# Antibody Fv variants against a Georgenia DUF4352 domain-containing protein

Target sequence: MDETADFGTGLTVSLTEIVPVQGVARAPGEIAGPALAVTVEATNSSAGALSLDGVTVFVSYGQDRTPATDFEQGSAPLRGDLAAGSSATGTYVFAVPEDRRDDVRVEISYTGAAPTVAFGGSVD

Starting Fv: VH: QVQLQQSGPELVRPGASVKMSCKASGYPYYMRVIHWVKQRPGQALEWIGMINLYSGSSTLNQKFRGKATLNVDKSSNTAYMQLSSLTSEDSAVYYCARLLPQNSYWGQGTTLTVSS VL: DIQMTQSPASLSASVGETVTITCRASENIQKQLTWYQQKQGKSPQLLVYNADELGEGVPSRFSGSGSGTQFSLKINSLQPEDFGGYFCQHQYSKNPTFGGGTKLEVK

Modelled complex:
């Protein structure tokens, strides 16, 4: 499935939802406006605990791959330790204009490894 | 508008099976997962499982293994749940739901009555 | 599975009072806790997500707080429409679980 990043260490991160939300500006430099909430699920199939702190989720849009800025409010990033055999859910909120959602890319990386494209296409 | 329309009430005998449906509509967005939830009268909600409408992959609460079976019909965007070997403990309202980061969408519920 | 323990199970209050409902998770769920309202015979309605963020259209008299394992829902200045059921749910893993619920009744 092109919706899953498999990092080969027993950690997988799957994309489950991309939904429109209203981005709310709480941190300096954030601008309220149309956003997408991206939901992912991390699963640890290895024998030991894995840290989720190294997981990065990134969104770009348009042919020029415009990077989407993120919002602190509404997000619940993957972080902390994930026990063997367990799963965890993360949510990331990115500014994406309503008229720029025909070419959205979601990329996931772990501990600095090359990113895996978890989604590429239209969100509408 | 996002909507989940569930099938109507069921009155069945002990030992029978029942199949109920949850039709999803108004989804212009990437939404893959439907959850199923049980609620007996005056009691807490109990998670039964979830199913991915795109892949058909499902996860069940261990308590419901052998009791519940989840399926999808992608062409009609409809999730199904079958409950087998019914007893009075299965009498409840059953909900389907979308549980999203900032929102939830719930069906109206299907009332199941198991009566001899 | 992560168990959610909610208290009190029932609560009587008058219009205009302020009430607090609590929810404890058996494991650290960070801030991935949702509060719902459920009127008798109706489907649940989302009030708070991520522990302390109000859902769309939810009155500001509702507020959530907490992180880790301890969470609270506060309702300031109760209105007649606020009586009913309330419960928490975690979204920390793909196997979500629900609190036992709180029945809020008019005194």
């Amino acid at each position: 499935m092109d919706e899953t990043a498999d990092f080969g260490t027993g950690l997988t991160v799957s994309l489950t939802e991309i939904v429109p939300v209203q981005g709310v500006a709480r941190a300096p430099g954030e601008i309220a406006g149309p956003a997408l909430a991206v939901t992912v699920e991390a699963t640890n199939s290895s024998a030991g605990a894995l840290s989720l702190d190294g997981v990065t989720v990134f969104v770009s849009y348009g042919q020029d791959r415009t990077p989407a800025t993120d919002f602190e409010q509404g997000s619940a990033p993957l972080r902390g330790d994930l026990a063997a055999g367990s799963s965890a859910t993360g949510t990331y909120v990115f500014a994406v204009p309503e008229d720029r959602r025909d070419d959205v890319r979601v990329e996931i990386s772990y501990t600095g490894a090359a990113p895996t494209v978890a989604f590429g296409g239209s969100v509408d | 508008q996002v909507q989940l329309q569930q099938s109507g009430p069921e009155l069945v005998r002990p030992g029978a099976s029942v199949k109920m449906s949850c039709k999803a509509s108004g989804y212009p967005y990437y939404m893959r997962v439907i959850h199923w939830v049980k609620q007996r009268p005056g009691q807490a909600l109990e998670w039964i499982g979830m199913i991915n409408l795109y892949s058909g992959s499902s996860t069940l609460n261990q308590k419901f293994r052998g009791k519940a079976t989840l399926n999808v019909d992608k062409s009609s965007n409809t999730a199904y749940m079958q409950l087998s070997s019914l007893t009075s403990e299965d009498s409840a309202v059953y909900y389907c739901a979308r549980l999203l980061p900032q929102n939830s969408y719930w069906g109206q519920g299907t009332t199941l009555t198991v009566s001899s | 599975d992560i168990q959610m323990t909610q208290s009190p199970a029932s609560l009587s209050a008058s219009v205009g009072e302020t009430v607090t409902i609590t929810c404890r998770a058996s494991e650290n769920i960070q801030k991935q806790l949702t509060w719902y309202q459920q009127k008798q015979g109706k489907s649940p309605q989302l009030l708070v997500y991520n522990a302390d963020e109000l859902g769309e259209g939810v009155p500001s008299r509702f507020s959530g707080s907490g992180s880790g394992t301890q969470f609270s829902l506060k309702i300031n200045s109760l209105q007649p429409e606020d009586f009913g059921g309330y419960f928490c749910q975690h979204q920390y893993s793909k196997n979500p679980t629900f609190g036992g619920g709180t029945k809020l009744e008019v005194k």

The site on this Georgenia protein included the strand from Thr16 to Gln22, a strand around Thr89, and loop residues Gln73 to Ala76, Arg79 and Asp124. At the start, VH lay mainly along the first strand, while VL met Thr89 and the loop from Gln73 to Arg79. All structures and binding outcomes here were computed, and none was measured.

Numbering is sequential along each chain. Binder residues carry VH or VL, and unmarked residues belong to the target. Each variant was built on and compared with the template, the best design up to that point.

## VH Y54N and VL Y92F

VH Tyr54 grazed Glu3, while VL Tyr92 rested on Ala88 and shared a backbone hydrogen bond with Thr89. The variant came out behind in the prediction. It could not be placed reliably, so the cause was unclear, although both replacements removed a phenolic hydroxyl.

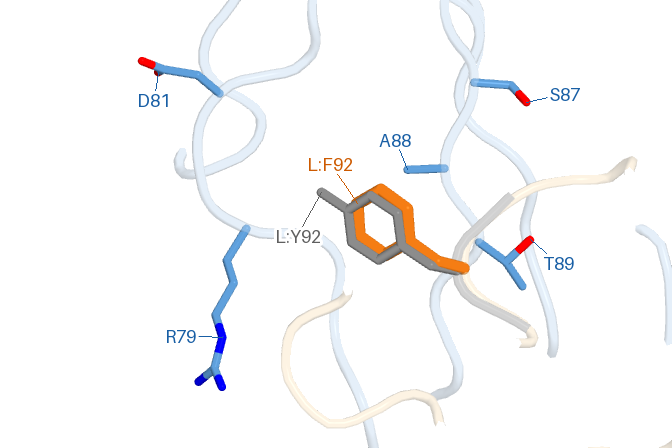
VL Y92F near Ala88 and Thr89, with the old side chain gray, the new one orange and target residues blue. Only one of the repeated predictions is pictured each time, with dashes for its possible hydrogen bonds; the discussion ignores those that don't recur across predictions.

## VH V33N and VL Q30N

VH Val33 hydrogen-bonded to Glu17 through its backbone, and VL Gln30 bonded to both the backbone and side chain of Arg79. Predicted affinity was far higher, and this variant became the template. VH Asn33 bonded to Glu17 and the Thr16 backbone, VL Asn30 kept the Arg79 backbone bond, and VH Arg98 gained a salt bridge with Glu17. An amide probably suited the polar strand edge better than valine, though neither replacement was tested alone.

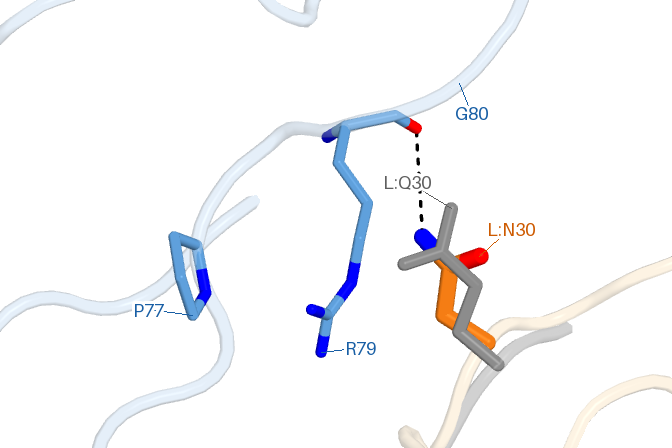
VL Q30N beside Pro77, Arg79 and Gly80.

## VL E53D and VL Y92N

VL Glu53 hydrogen-bonded to Gln73 and the Gly74 backbone, and VL Tyr92 lay against Ala88 and Thr89. Shortening both was computed to be strongly unfavorable. No dependable pose emerged. Aspartate may have fallen short of the loop, or asparagine may have covered Ala88 poorly.

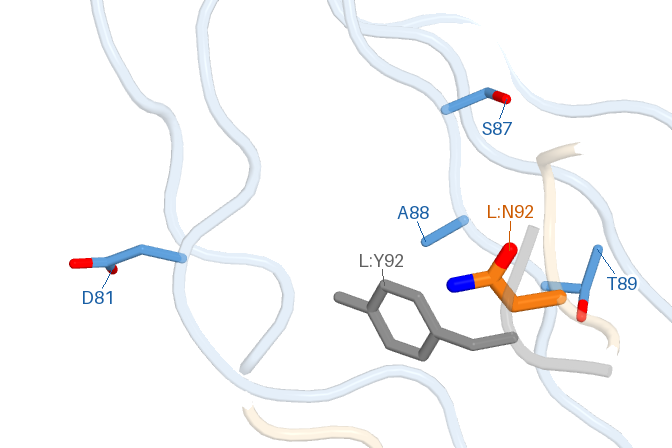
VL Y92N near Ala88 and Thr89, overlaid on the template's pose.

## VH Q102E and VL Y92F

VH Gln102 leaned on Val21, and VL Tyr92 still met Ala88 and Thr89. The pair came out far behind in the prediction, with an uncertain binding mode. A carboxylate against nonpolar Val21 could have been costly. Every variant that replaced VL Tyr92 lost ground, but each also carried another replacement.

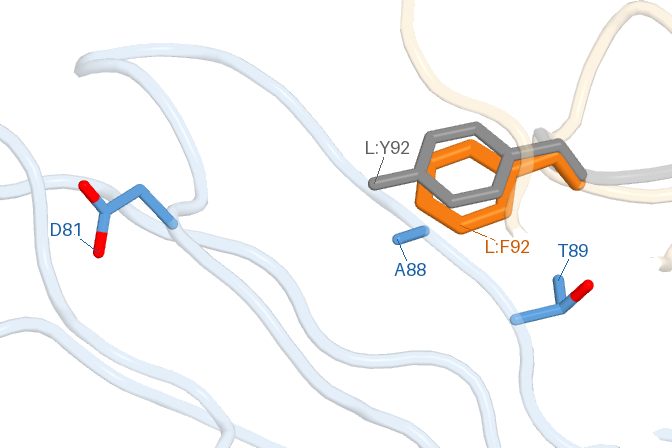
VL Y92F near Asp81, Ala88 and Thr89, overlaid on the template's pose.

## VH Y29M and VL N50Y

VH Tyr29 covered Val19 and Pro20, and VL Asn50 hydrogen-bonded to the Gly74 backbone. These replacements were predicted to be strongly deleterious. VH Met29 made no lasting contact. VL Tyr50 spread over Gly74 to Ala76 without the bond, and VL Asn30 and VL Glu53 also lost bonds to the target backbone. The ring may have crowded a loop better served by small polar groups.

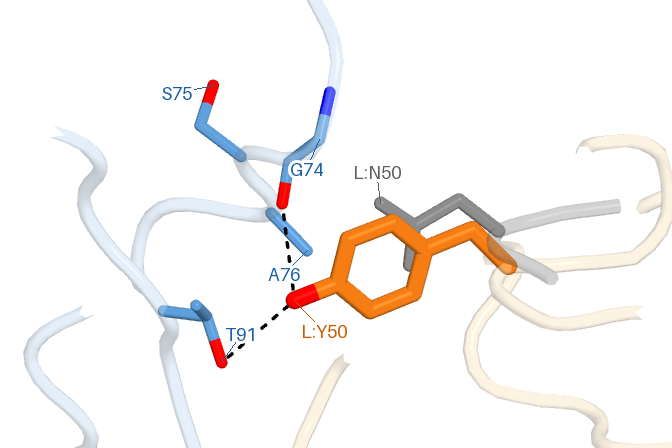
VL N50Y beside Gly74, Ser75 and Ala76.

## VH M31R and VH R32M

VH Met31 lay along Leu15 to Glu17, while VH Arg32 had no persistent contact in this template. The exchange was computed to be favorable and was carried forward. The pose shifted: VH Arg31 lay against Ile18 and Phe119 and bonded to the backbone of Ser122 and Val123, while VH Met32 brushed Glu17 and Val19. VH Asn52 took over from VH Asn33 in bonding to the Thr16 backbone. Arginine's long stem and polar tip plausibly suited this mixed surface, though the gain may have come from the whole rearrangement.

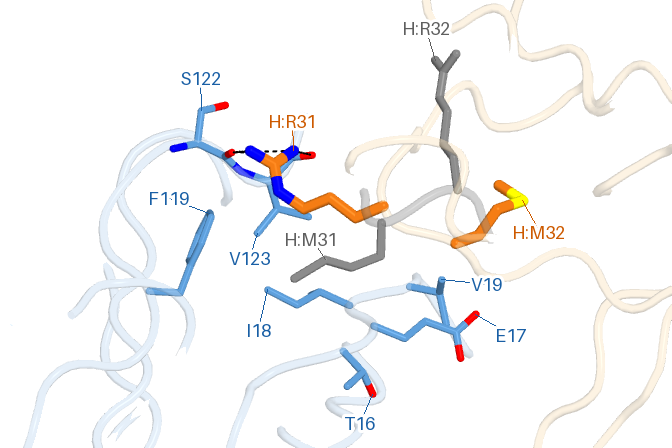
VH M31R and VH R32M near Thr16 to Val19, Phe119, Ser122 and Val123.

## VH R98S, VH Q102F and VL S93Y

VH Arg98 hydrogen-bonded to the Pro20 backbone, VH Gln102 touched Gly74, and VL Ser93 skimmed Ser87 and Thr89. Predicted affinity fell sharply, and the template stayed. VH Phe102 reached Val21, Ala37 and Val93, and VL Tyr93 bonded to Ser86, but VH Ser98 only grazed Glu17. Losing arginine's reach to the strand backbone may have outweighed the added surface.

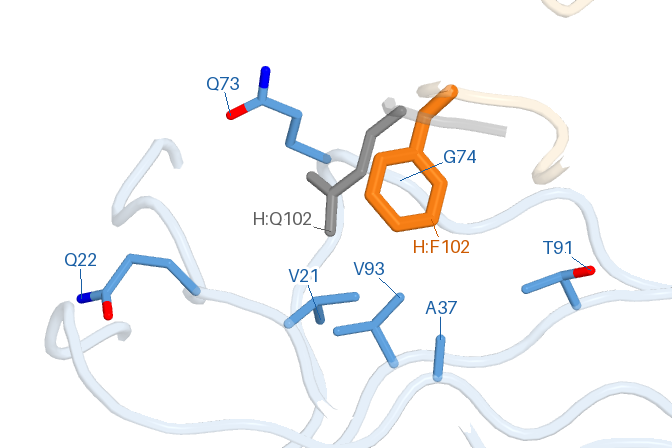
VH Q102F among Val21, Ala37, Gly74 and Val93.

## VH P28T, VH L100I and VH N103E

VH Leu100 sat on Val19, whereas VH Pro28 and VH Asn103 had no stable contacts. The variant came out ahead in the prediction and became the template. VH Ile100 stayed on Val19, VH Glu103 reached Val21, and VH Thr28 lightly touched Asp124. VH Gln102 also gained a bond to the Gln22 backbone. CDR-H3 may have fitted the strand more closely, but no single replacement could be credited.

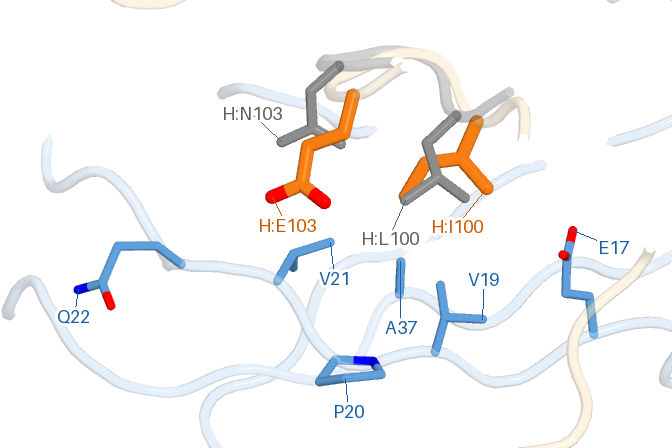
VH L100I and VH N103E along Val19 to Gln22.

## VH Y29N and VH Q102F

VH Tyr29 now rested on Asp124, while VH Gln102 touched Gly74 and bonded to the Gln22 backbone. The pair was predicted to be neutral and was not kept. VH Asn29 bonded to the Asp124 backbone, and VH Phe102 gave up its polar bond while covering Val21 and Val93. Gains and losses may have cancelled. The result also suggested that VH Q102F alone did not explain the earlier drop alongside VH R98S and VL S93Y.

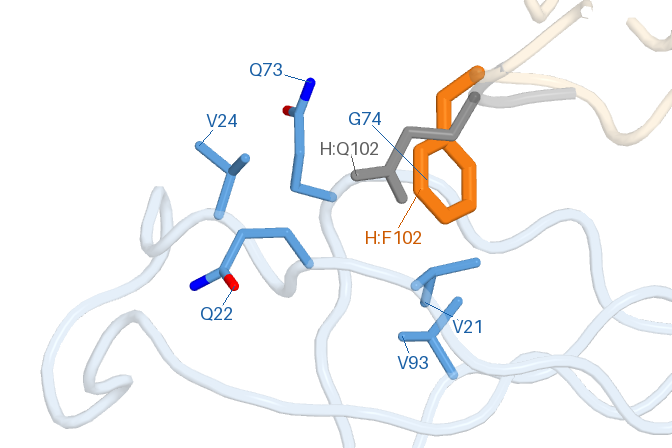
VH Q102F near Val21, Gln22, Gly74 and Val93.

## VH L99K, VH Q102W and VL N50I

VH Leu99 grazed Glu17, VH Gln102 bonded to the Gln22 backbone, and VL Asn50 now bonded to the Ser75 backbone. Together the replacements were computed to be highly unfavorable, and the complex could not be modelled with confidence. Isoleucine cannot form a side-chain hydrogen bond, tryptophan may have been too large, and lysine may have been partly buried.

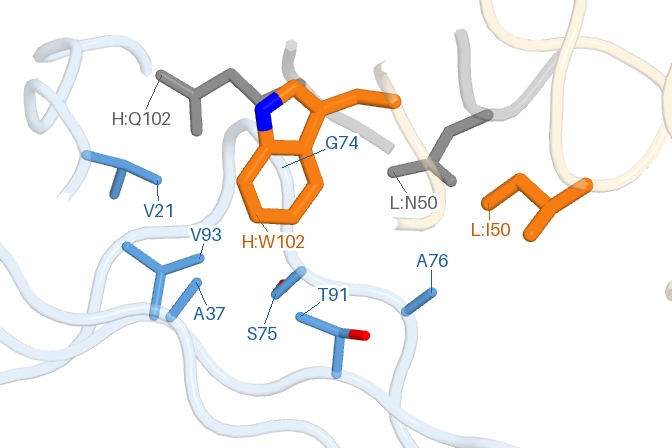
VH Q102W and VL N50I near Val21, Gly74 to Ala76 and Val93.

## VH Y30S, VL Y49I and VL N50Y

VH Tyr30 covered Val123 and Asp124. The framework residue VL Tyr49 lay over Gly74 and bonded to Gln73, and VL Asn50 bonded to the Ser75 backbone. Predicted affinity was lower for this variant. VH Ser30 and VL Ile49 lost steady contact, and VL Tyr50 merely rested on Ala76. The loss of aromatic cover and of hydrogen bonds to the loop could both have contributed.

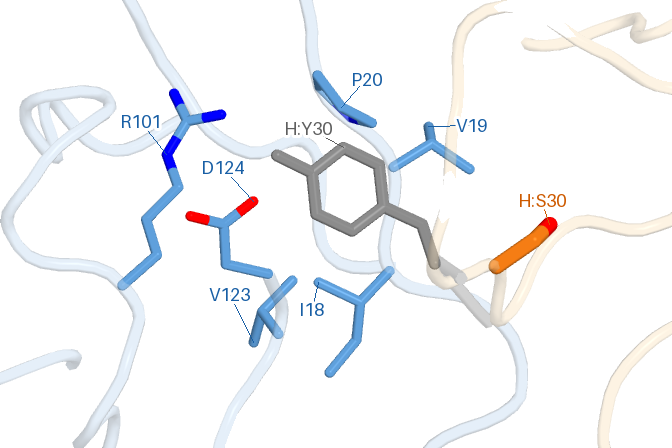
VH Y30S near Pro20, Val123 and Asp124.

## VL K31E and VL Q91N

VL Lys31 had no regular partner on the target, and VL Gln91 just reached Thr89. The variant fell behind in the prediction. Yet VL Glu31 formed a salt bridge with Arg79, and the VL Asn91 backbone bonded to Thr89. These contacts did not explain the decline, although exposed salt bridges often add little.

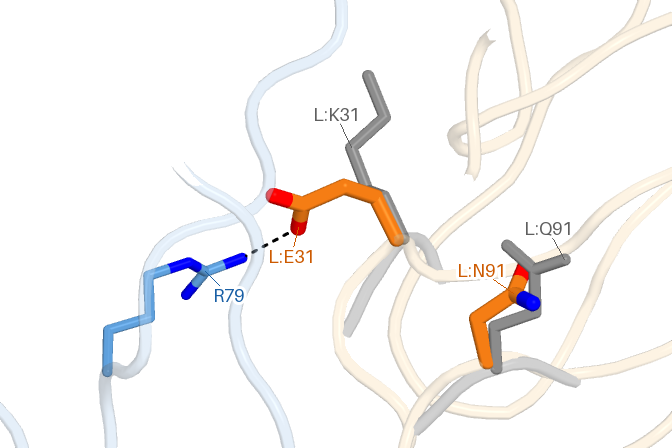
VL Q91N and VL K31E, shown with Arg79.

## VH Y27F and VH N33D

VH Tyr27 lay on Pro20, and VH Asn33 touched Glu17 and bonded to it through its own backbone. Predicted affinity was essentially unchanged, so the template stayed. Both positions kept those contacts, although VH Asp33 put a like charge near Glu17, and VL Lys94 left Glu41 for Thr16. The ring at VH 27 and the backbone bond at VH 33 probably mattered more than the groups that changed.

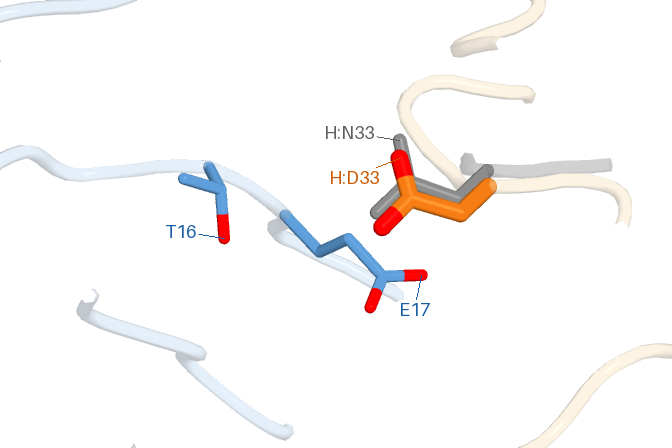
VH N33D beside Thr16 and Glu17.

## VH R31F and VL E53I

VH Arg31 contacted Ile18 and Phe119 and paired backbone to backbone with Ile18, while VL Glu53 touched Gln73. The variant came out level in the prediction and was not adopted. VH Phe31 kept the backbone pairing and lay along Asp2 and Leu15 to Ile18. VL Ile53 met Arg26 and Gln73, but VL Tyr49 let go of Gln73. Arginine's charge therefore seemed dispensable in this setting.

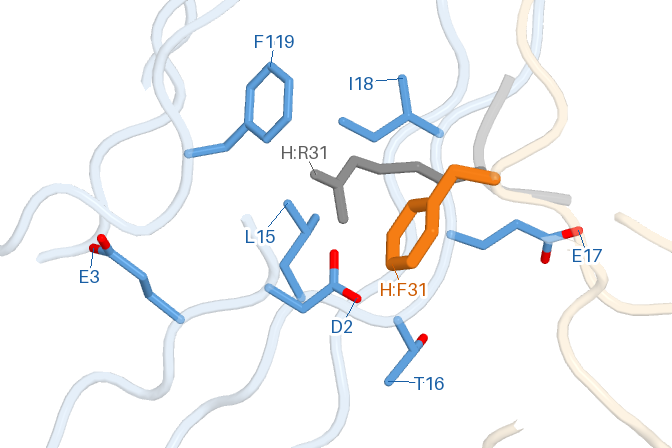
VH R31F near Leu15 to Ile18 and Phe119.

## VH N52T and VL Q91W

VH Asn52 hydrogen-bonded to the Thr16 backbone, and VL Gln91 made slight contact with Thr89. The prediction put this variant far behind. VH Thr52 lost touch with the target, and VH Arg98 and VH Gln102 lost their bonds to the same strand, while the VL Trp91 backbone bonded to Thr89. Threonine may have lacked the reach, or the indole may have displaced neighboring CDR-H3.

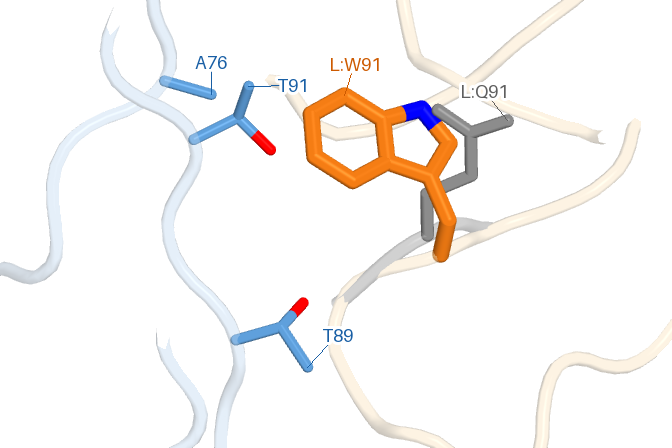
VL Q91W near Ala76, Thr89 and Thr91.

## VH Y30H and VL N30T

VH Tyr30 rested on Val123 and Asp124, and VL Asn30 lay against Arg79 and bonded to its backbone. The replacements were predicted to be deleterious. VH His30 only brushed Asp124, and VL Thr30 grazed Arg79 without the bond. Both smaller side chains apparently fell short of their partners.

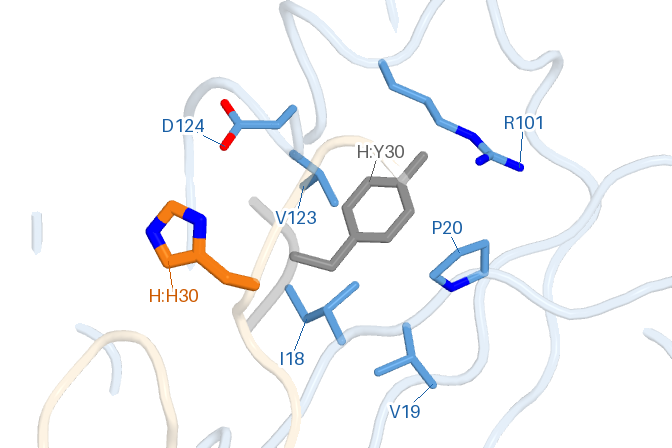
VH Y30H near Pro20, Val123 and Asp124.

## VH M32V and VL Q32Y

VH Met32 sat on Val19, while VL Gln32 touched Ala76 and bonded to the Thr89 backbone. This combination was computed to be unfavorable. VH Val32 still met Val19, but VL Tyr32 bonded to the Pro77 backbone instead of Thr89, and VL Asn30 no longer leaned on Arg79. Glutamine may have been better at bridging the loop and strand.

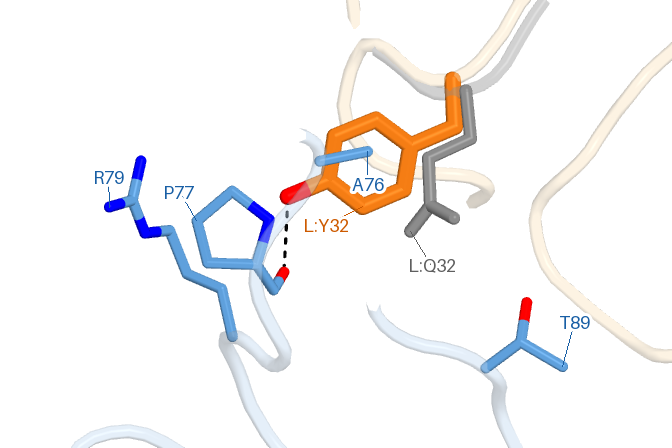
VL Q32Y among Ala76, Pro77, Arg79 and Thr89.

## Final design

The best design was the template established by VH P28T, VH L100I and VH N103E, which also carried VH M31R, VH R32M, VH V33N and VL Q30N. Its predicted affinity was far higher than that of the start, and its interface was modelled with confidence.

Final Fv: VH: QVQLQQSGPELVRPGASVKMSCKASGYTYYRMNIHWVKQRPGQALEWIGMINLYSGSSTLNQKFRGKATLNVDKSSNTAYMQLSSLTSEDSAVYYCARLIPQESYWGQGTTLTVSS VL: DIQMTQSPASLSASVGETVTITCRASENINKQLTWYQQKQGKSPQLLVYNADELGEGVPSRFSGSGSGTQFSLKINSLQPEDFGGYFCQHQYSKNPTFGGGTKLEVK

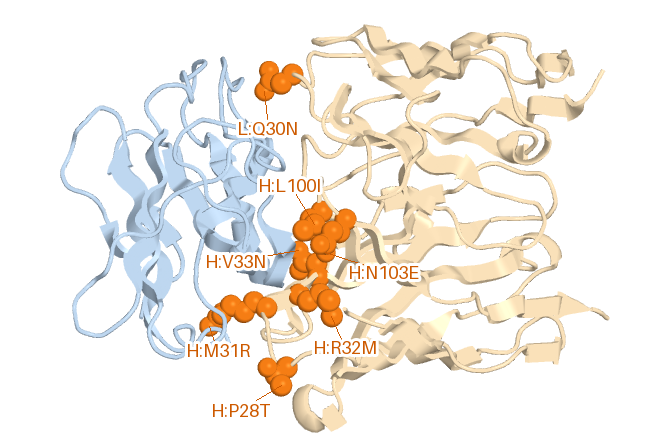
The final complex, with the target pale blue, the binder pale orange and side chains that differ from the start as orange spheres.

## What the predictions favored

Because replacements came in groups, these preferences are inferences. Along Thr16 to Gln22, the predictions favored hydrogen bonds to the target backbone from VH Asn52, VH Arg98 and the main chain of a large residue at VH 31, either arginine or phenylalanine. Asparagine or aspartate served at VH 33 beside Glu17. Nonpolar VH Met32 and VH Ile100 covered Val19, a ring at VH 27 covered Pro20, and VH Tyr30 reached Val123 and Asp124. VH 102 accommodated glutamine or phenylalanine.

On the other side, the predictions favored amides at VL 30, VL 32 and VL 50, bonding to the backbones of Arg79, Thr89 and Ser75, with tyrosines at VL 49 and VL 92. They argued against bulky residues at VL 32 and VL 50, smaller ones at VH 30, VH 52 and VH 98, and replacing VL Gln91 or VL Tyr92. Extra contacts, even a salt bridge to Arg79, did not ensure higher predicted affinity.